Designing a minibinder for a TfoX N-terminal domain protein

A phenylalanine sits on a loop between a methionine and two glycines in the target, a bacterial TfoX N-terminal domain-containing protein. The starting design, a 64-residue minibinder with three helices, contacts this loop and the surrounding strands and helices. All structures and binding outcomes here are computed, not measured.

Target: MAISDEYKGFIQDILAEFGPVRVRSMFGGAGVFLDDVMFAIVASEALFLKVDDENRSDFENEGMRPFSYRGKNRQTEMSYYELPERLYDDQDELAEWARQAYSAALKSKQRKRRSKN

Starting design: SEEEELEALKALLMDQLGLSAEPVTDFMETVREQNERARRRGPEATAQGRAYLRYLRRRRRRRR

Folding the sequences together gives this model.
């Protein structure tokens, strides 16, 4: 079941100070992209931003947890952390957090390429 | 087709997440299950849903 165009518009609007993000549906959720870099995901319970060692403490200080999925025998945590609720109404600060998430996503892709090369 | 779109999405997620096909399938199934759970609870039960309802109310007011 795909998320609505209206919901996609909501995500684009709260991130407007960060940039013109593209929202791509995926089985009741979405990937959120800038310049073909996925820096966030939307699950039915929250927006999750990409995290690395540079921004993880911001999320942990707010009590936020990573998205996890169930594998064969155990839960696996992803490096995408839930957005604090207060930021849905603070476009300027959300943009700051989104820029850090984008940086984390970009660095993650660069490390993947170096590893292959 | 729907199958082709699903396979394209799966390939995109494998690239973006750095995961093989099996973990991506597990991820997608988890997202589907969470969406189903959230729908049973309703939008006011989650931070995202509450924010979306506020957004809709603000948009309606701006339109008059």
């Amino acid at each position: 079941m795909a998320i609505s165009d209206e919901y996609k518009g909501f995500i684009q609007d709260i991130l407007a100070e960060f940039g013109p993000v593209r929202v791509r549906s995926m089985f009741g959720g979405a990937g959120v992209f800038l310049d073909d870099v996925m820096f966030a995901i939307v699950a039915s319970e929250a927006l999750f931003l990409k995290v690395d060692d540079e921004n993880r403490s911001d999320f942990e200080n707010e009590g936020m947890r990573p998205f996890s999925y169930r594998g064969k025998n155990r839960q696996t945590e992803m490096s995408y952390y839930e957005l604090p609720e207060r930021l849905y109404d603070d476009q300027d600060e959300l943009a700051e957090w989104a820029r850090q998430a984008y940086s984390a996503a970009l660095k993650s892709k660069q490390r993947k390429r170096r590893s292959k090369n | 087709s729907e199958e082709e779109e699903l396979e394209a999405l799966k390939a995109l997620l494998m690239d973006q997440l750095g995961l093989s096909a099996e973990p991506v399938t597990d991820f997608m199934e988890t997202v589907r299950e969470q969406n189903e759970r959230a729908r049973r609870r309703g939008p006011e039960a989650t931070a995202q849903g509450r924010a979306y309802l506020r957004y809709l109310r603000r948009r309606r007011r701006r339109r008059r």

Each trial mutates the incumbent, the best design so far. Mutations always refer to binder residues.

Problem 1. L17 in helix 1 touches target M38, M78 and Y80. In helix 2, T30 touches target F67 and Y69 and hydrogen-bonds to the R70 backbone, while R37 has no lasting contact. Does L17→F + T30→R + R37→K affect binding at all?

Solution. Yes, it greatly weakens predicted binding. F17 retains only target Y80, and R30 keeps the threonine's contacts but brings positive charge near target R70. Lost packing and repulsion are both plausible causes, and this trial cannot separate them.

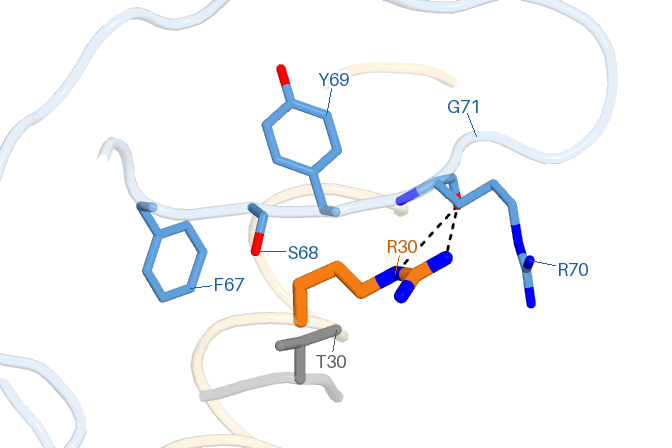
T30→R near target F67, Y69 and R70, with the old side chain gray, the new one orange and target residues blue. Each close-up shows one of several predicted models, with close polar atoms joined by dashes; the discussion ignores those that don't recur across predictions.

Problem 2. L12 in helix 1 rests against target R24 and F33. Does L12→F change how the binder holds the target?

Solution. It seems to: modelled binding weakens. F12 trades target R24 for M26, and binder Q16 loses its hydrogen bonds to the target's D36 and M38 backbone. The bulkier ring probably unsettles this neighbor.

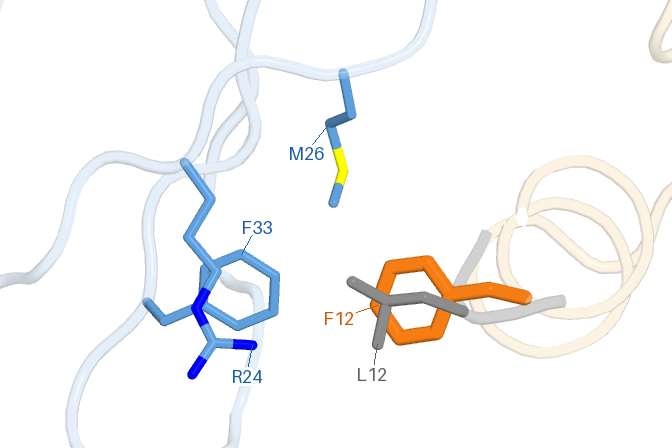
L12→F beside target R24, M26 and F33.

Problem 3. Y55 in helix 3 touches target F10 and D13 and hydrogen-bonds to D13. Would Y55→N bind better or worse than the incumbent?

Solution. Worse, by prediction. N55 keeps only target F10, apparently being too short to span both residues.

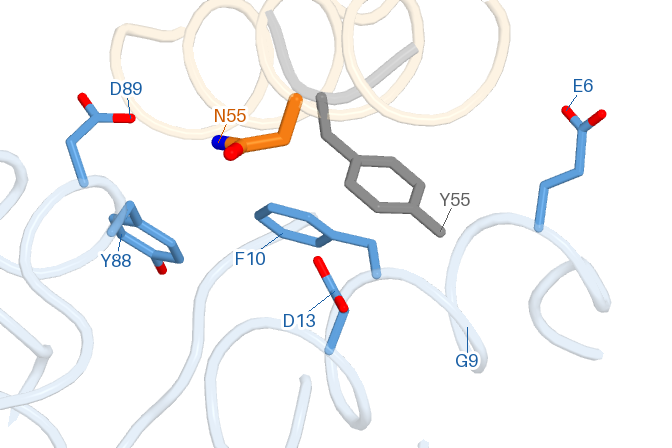
Y55→N near target F10 and D13.

Problem 4. Loop residue L19 grazes target Y69. In helix 2, R32 grazes target F27 and R37 has no stable partner. What does L19→V + R32→Q + R37→K do to the interaction?

Solution. It loosens the computed interaction greatly. V19 still grazes Y69, and neither Q32 nor K37 holds a contact. Binder L12 and L13 lose packing, and D15 loses its salt bridge to target K112. Helix 1 may shift, but the mutated residues' contacts do not explain the drop.

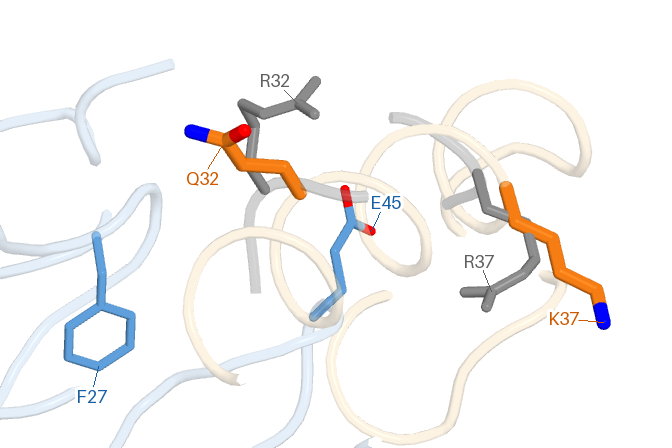
R32→Q + R37→K with target F27 and E45.

Problem 5. Q16 in helix 1 touches target F33 and M38 and hydrogen-bonds to the backbone of D36 and M38. Does Q16→R make any difference to binding?

Solution. Yes, predicted binding weakens. R16 loses the F33 contact and the M38 hydrogen bond, and approaches positively charged target K109. A neutral amide, able both to donate and to accept hydrogen bonds, likely fits better.

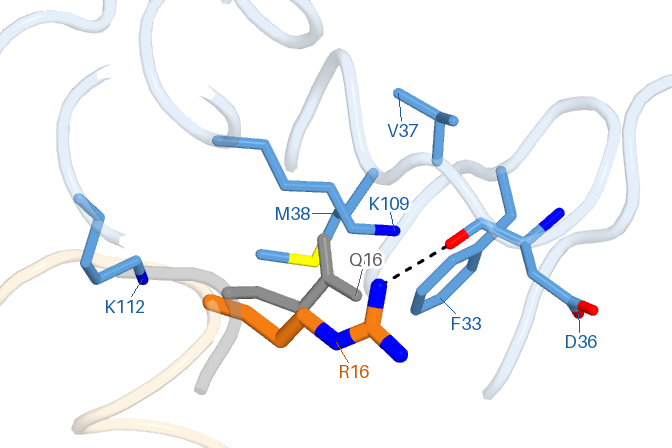
Q16→R near target F33, D36, M38 and K109.

Problem 6. Q48 in helix 3 touches target Y7, E45, A46 and Y88 and hydrogen-bonds to Y7. Does Q48→M affect binding?

Solution. It seems to: modelled binding improves, and M48 enters the incumbent. It gives up the hydrogen bond but adds target F10, I11, V42 and L47 to its contacts. A flexible, nonpolar chain probably fills this hydrophobic pocket better than an amide.

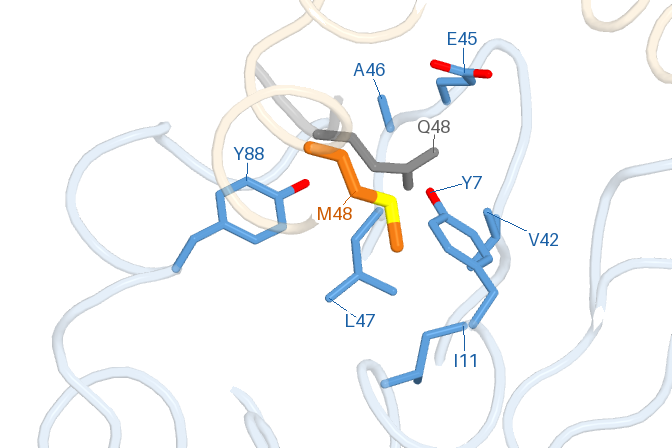
Q48→M among target Y7, I11, V42, L47 and Y88.

Problem 7. Y55 still lies against target F10 and hydrogen-bonds to D13. Would Y55→W bind better or worse?

Solution. Neither; the prediction is about the same, so Y55 stays. W55 preserves those contacts and reaches target E6 and G9. Either large aromatic seems to supply the reach that asparagine lacks.

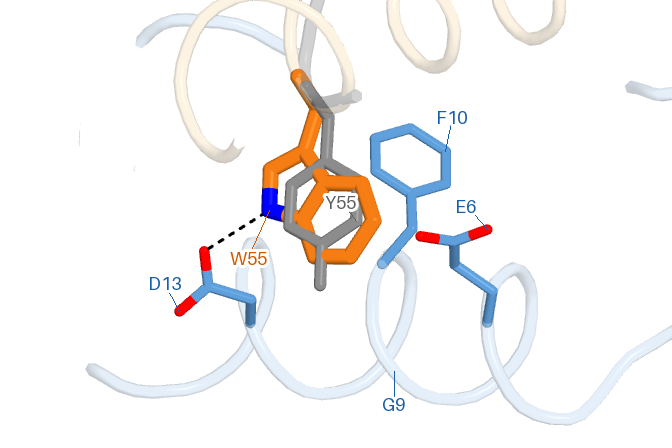
Y55→W against target E6, G9, F10 and D13.

Problem 8. Y52 in helix 3 contacts target E6, Y7 and F10. What does Y52→W do to the interaction?

Solution. Nothing notable in the model, and Y52 remains. W52 meets the same residues, suggesting that tyrosine already covers this patch.

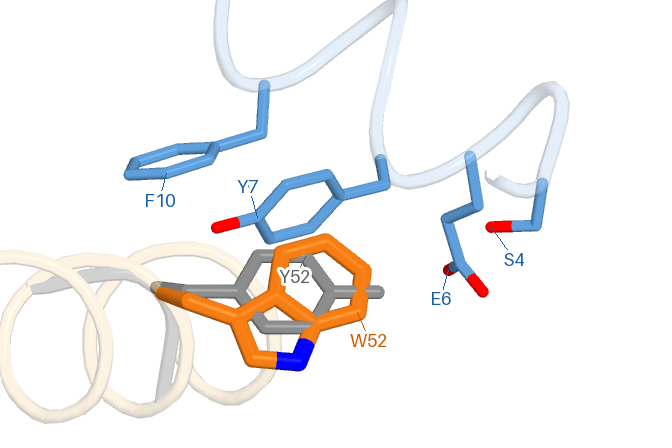
Y52→W beside target E6, Y7 and F10.

Problem 9. V31 in helix 2 touches target A43 and F67. In helix 3, G49 brushes target E45 and A51 touches F10 and Y88. Does V31→K + G49→P + A51→G do anything to binding?

Solution. Yes, predicted binding falls sharply, and the complex cannot be modelled reliably. Lysine brings charge to a nonpolar contact, while proline and glycine can destabilize helices. Any of them could be responsible.

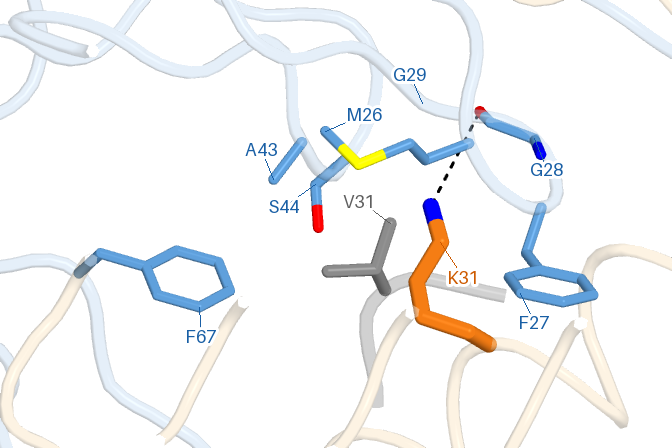
V31→K near target A43 and F67.

Problem 10. A47, at the start of helix 3, touches target E85. Does A47→P alter binding?

Solution. It doesn't appear to in the prediction, so A47 stays. P47 keeps the contact, and proline is often tolerated in a helix's first turn.

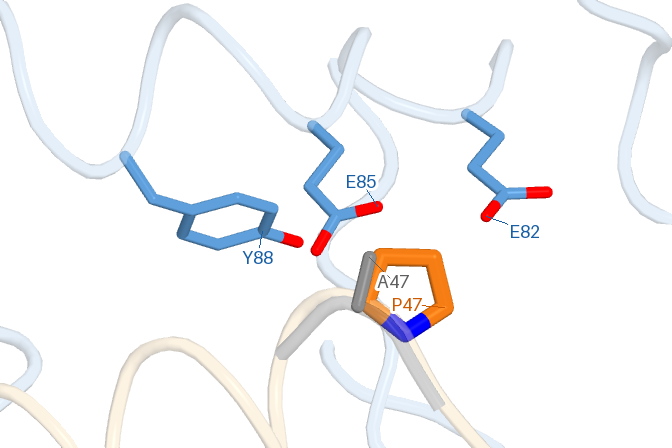
A47→P near target E85 and Y88.

Problem 11. M28 in helix 2 leans on target F27. Would M28→L bind better or worse than the incumbent?

Solution. Better, as computed, and L28 is carried forward. It touches target M26 as well as F27. The branched, less flexible leucine may sit more snugly against this nonpolar pair.

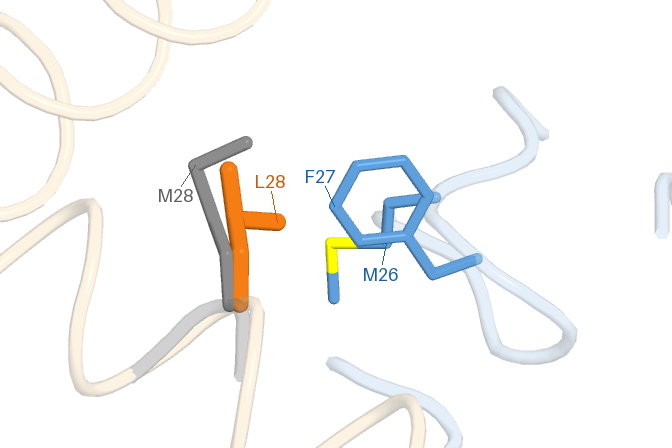
M28→L beside target M26 and F27.

Problem 12. With L28 in place, A47 touches target Y88 as well as E85. What does A47→P do now?

Solution. The modelled interaction holds, and A47 again stays. P47 touches only E85, so the Y88 contact appears dispensable at this position.

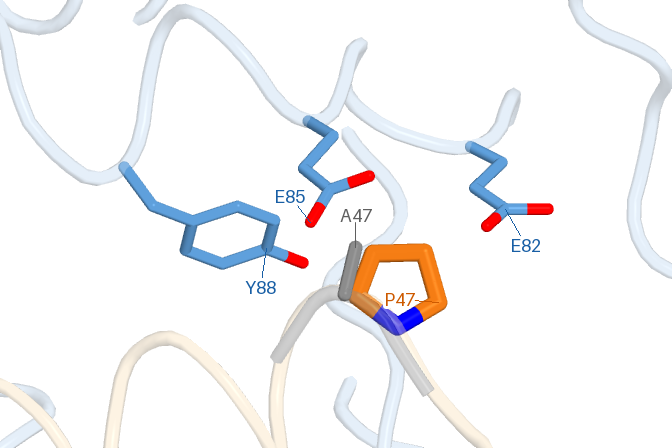
A47→P with target E85 and Y88.

Problem 13. In helix 1, L12 touches target F33, and L13 touches M26 and M38. The binder's own F27, in helix 2, sits among target M26, I41, F67, Y69 and M78. Does L12→M + L13→I + F27→K affect binding at all?

Solution. Yes, predicted binding is far weaker, with no trustworthy arrangement of the complex. Burying lysine in a hydrophobic pocket is a likely cost, although the helix 1 mutations may contribute.

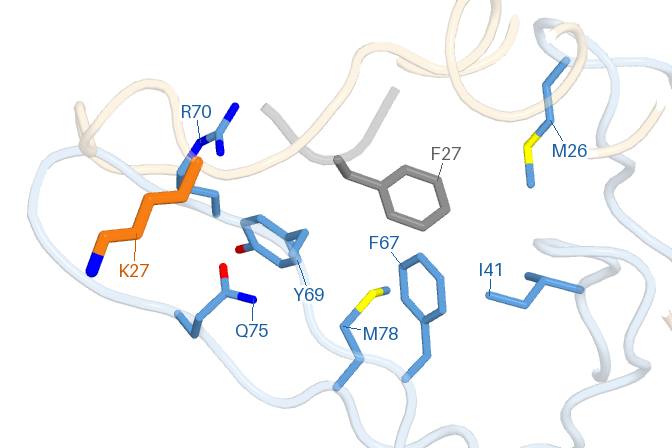
F27→K, laid onto the earlier design's pose, among target M26, I41, F67, Y69 and M78.

Problem 14. R32 touches target F27, A47 touches target E85 and Y88, and Y55 touches target F10 and D13. Does R32→K + A47→P + Y55→W change binding?

Solution. Apparently not: the computed result is similar, and the incumbent stands. K32 keeps target F27, P47 keeps E85, and W55 adds E6, G9 and a hydrogen bond to D13. All three seem tolerated together.

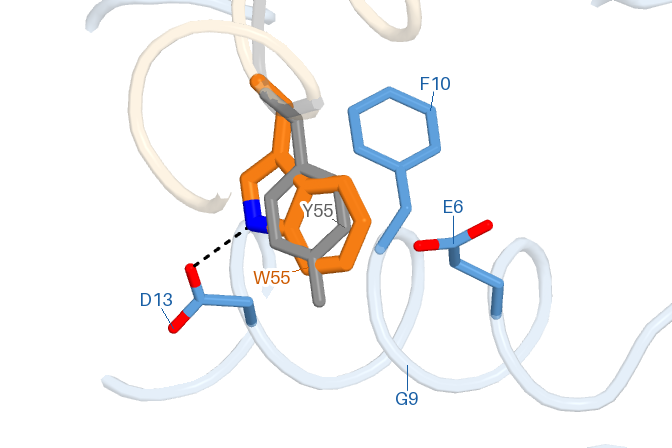
Y55→W near target E6, G9, F10 and D13.

Problem 15. In this incumbent, Y55 touches target F10 and D13 without a hydrogen bond. Would Y55→W alone bind better or worse?

Solution. Neither, by prediction, and Y55 is kept. W55 makes the same additions as before, while binder V31, A47 and Y52 lose contacts with target F67, Y88 and E6, respectively. Gains and losses may cancel.

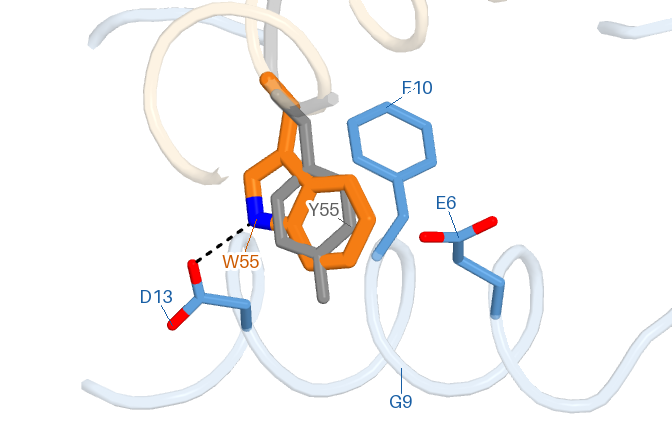
Y55→W alongside target E6, G9, F10 and D13.

Problem 16. G49 only skims target E45. What does G49→N do to the interaction?

Solution. Nothing notable is predicted, so G49 remains. N49 rests on E45 and hydrogen-bonds to target Y7, but binder N35 loses its bond to the target's F27 backbone, possibly an even trade.

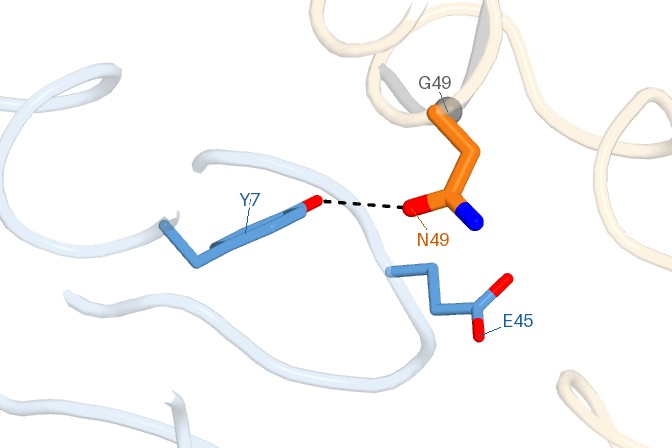
G49→N near target Y7 and E45.

Problem 17. In helix 2, Q34 touches target F67 and hydrogen-bonds to S44, while N35 hydrogen-bonds to the backbone of target F27, G28 and S44. Y55 touches target F10 and D13. Does Q34→T + N35→S + Y55→W do anything to binding?

Solution. Yes, it strengthens predicted binding, and all three mutations are kept. T34 touches and hydrogen-bonds to target S44, S35 touches G28 and bonds to the S44 backbone, and W55 again adds E6, G9 and the D13 bond. Binder V31 regains target A43, perhaps because shorter side chains let helix 2 settle closer. Y55→W alone is neutral, which points toward the helix 2 pair, but neither is tested separately and the three may cooperate.

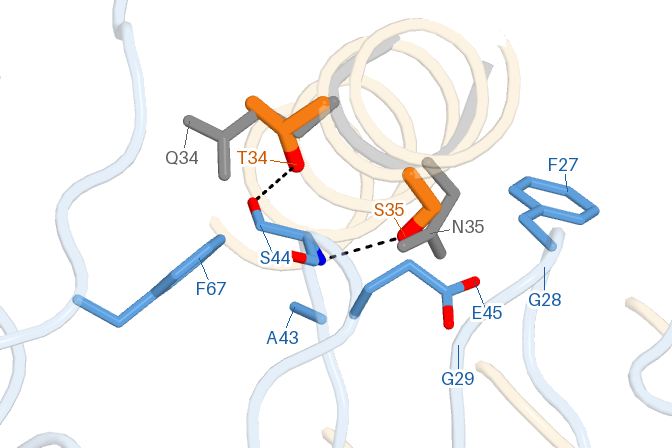
Q34→T + N35→S near target F27, G28, S44 and F67.

The best design carries M28→L + Q34→T + N35→S + Q48→M + Y55→W. It is predicted to bind far better than the start, with a confidently modelled interface.

Final design: SEEEELEALKALLMDQLGLSAEPVTDFLETVRETSERARRRGPEATAMGRAYLRWLRRRRRRRR

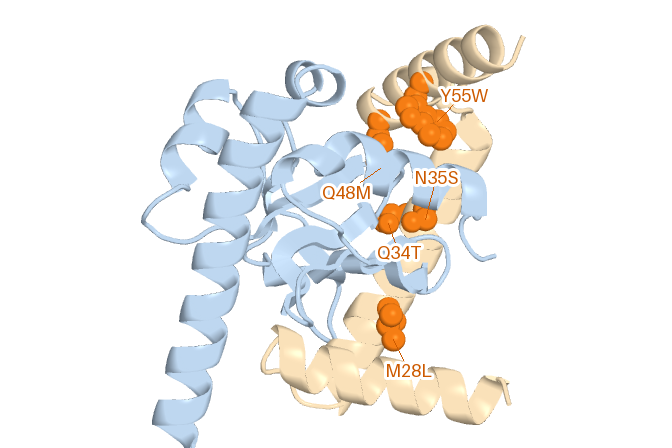
The final complex, with the target pale blue, the binder pale orange and side chains that differ from the start as orange spheres.

The predictions favor nonpolar side chains in two target pockets. Methionine at binder position 48 suits the one lined by Y7, F10, I11, V42, L47 and Y88. Binder F27 fills the one formed by M26, I41, F67, Y69 and M78, though it is never mutated alone. Leucine is favored at binder 28, against target M26 and F27, and at 12, against R24 and F33.

Around these, the models favor glutamine at binder 16 to pair with the target backbone, and tyrosine or tryptophan at 52 and 55 along the helix bearing target F10. Small hydroxyl side chains at binder 34 and 35, beside target S44, do well in combination with W55.

The predictions disfavor phenylalanine at binder 12, arginine at 16 and asparagine at 55. On the less certain evidence of combined mutations, they also argue against lysine at binder 27 or 31, arginine at 30 near target R70, and proline at 49 with glycine at 51.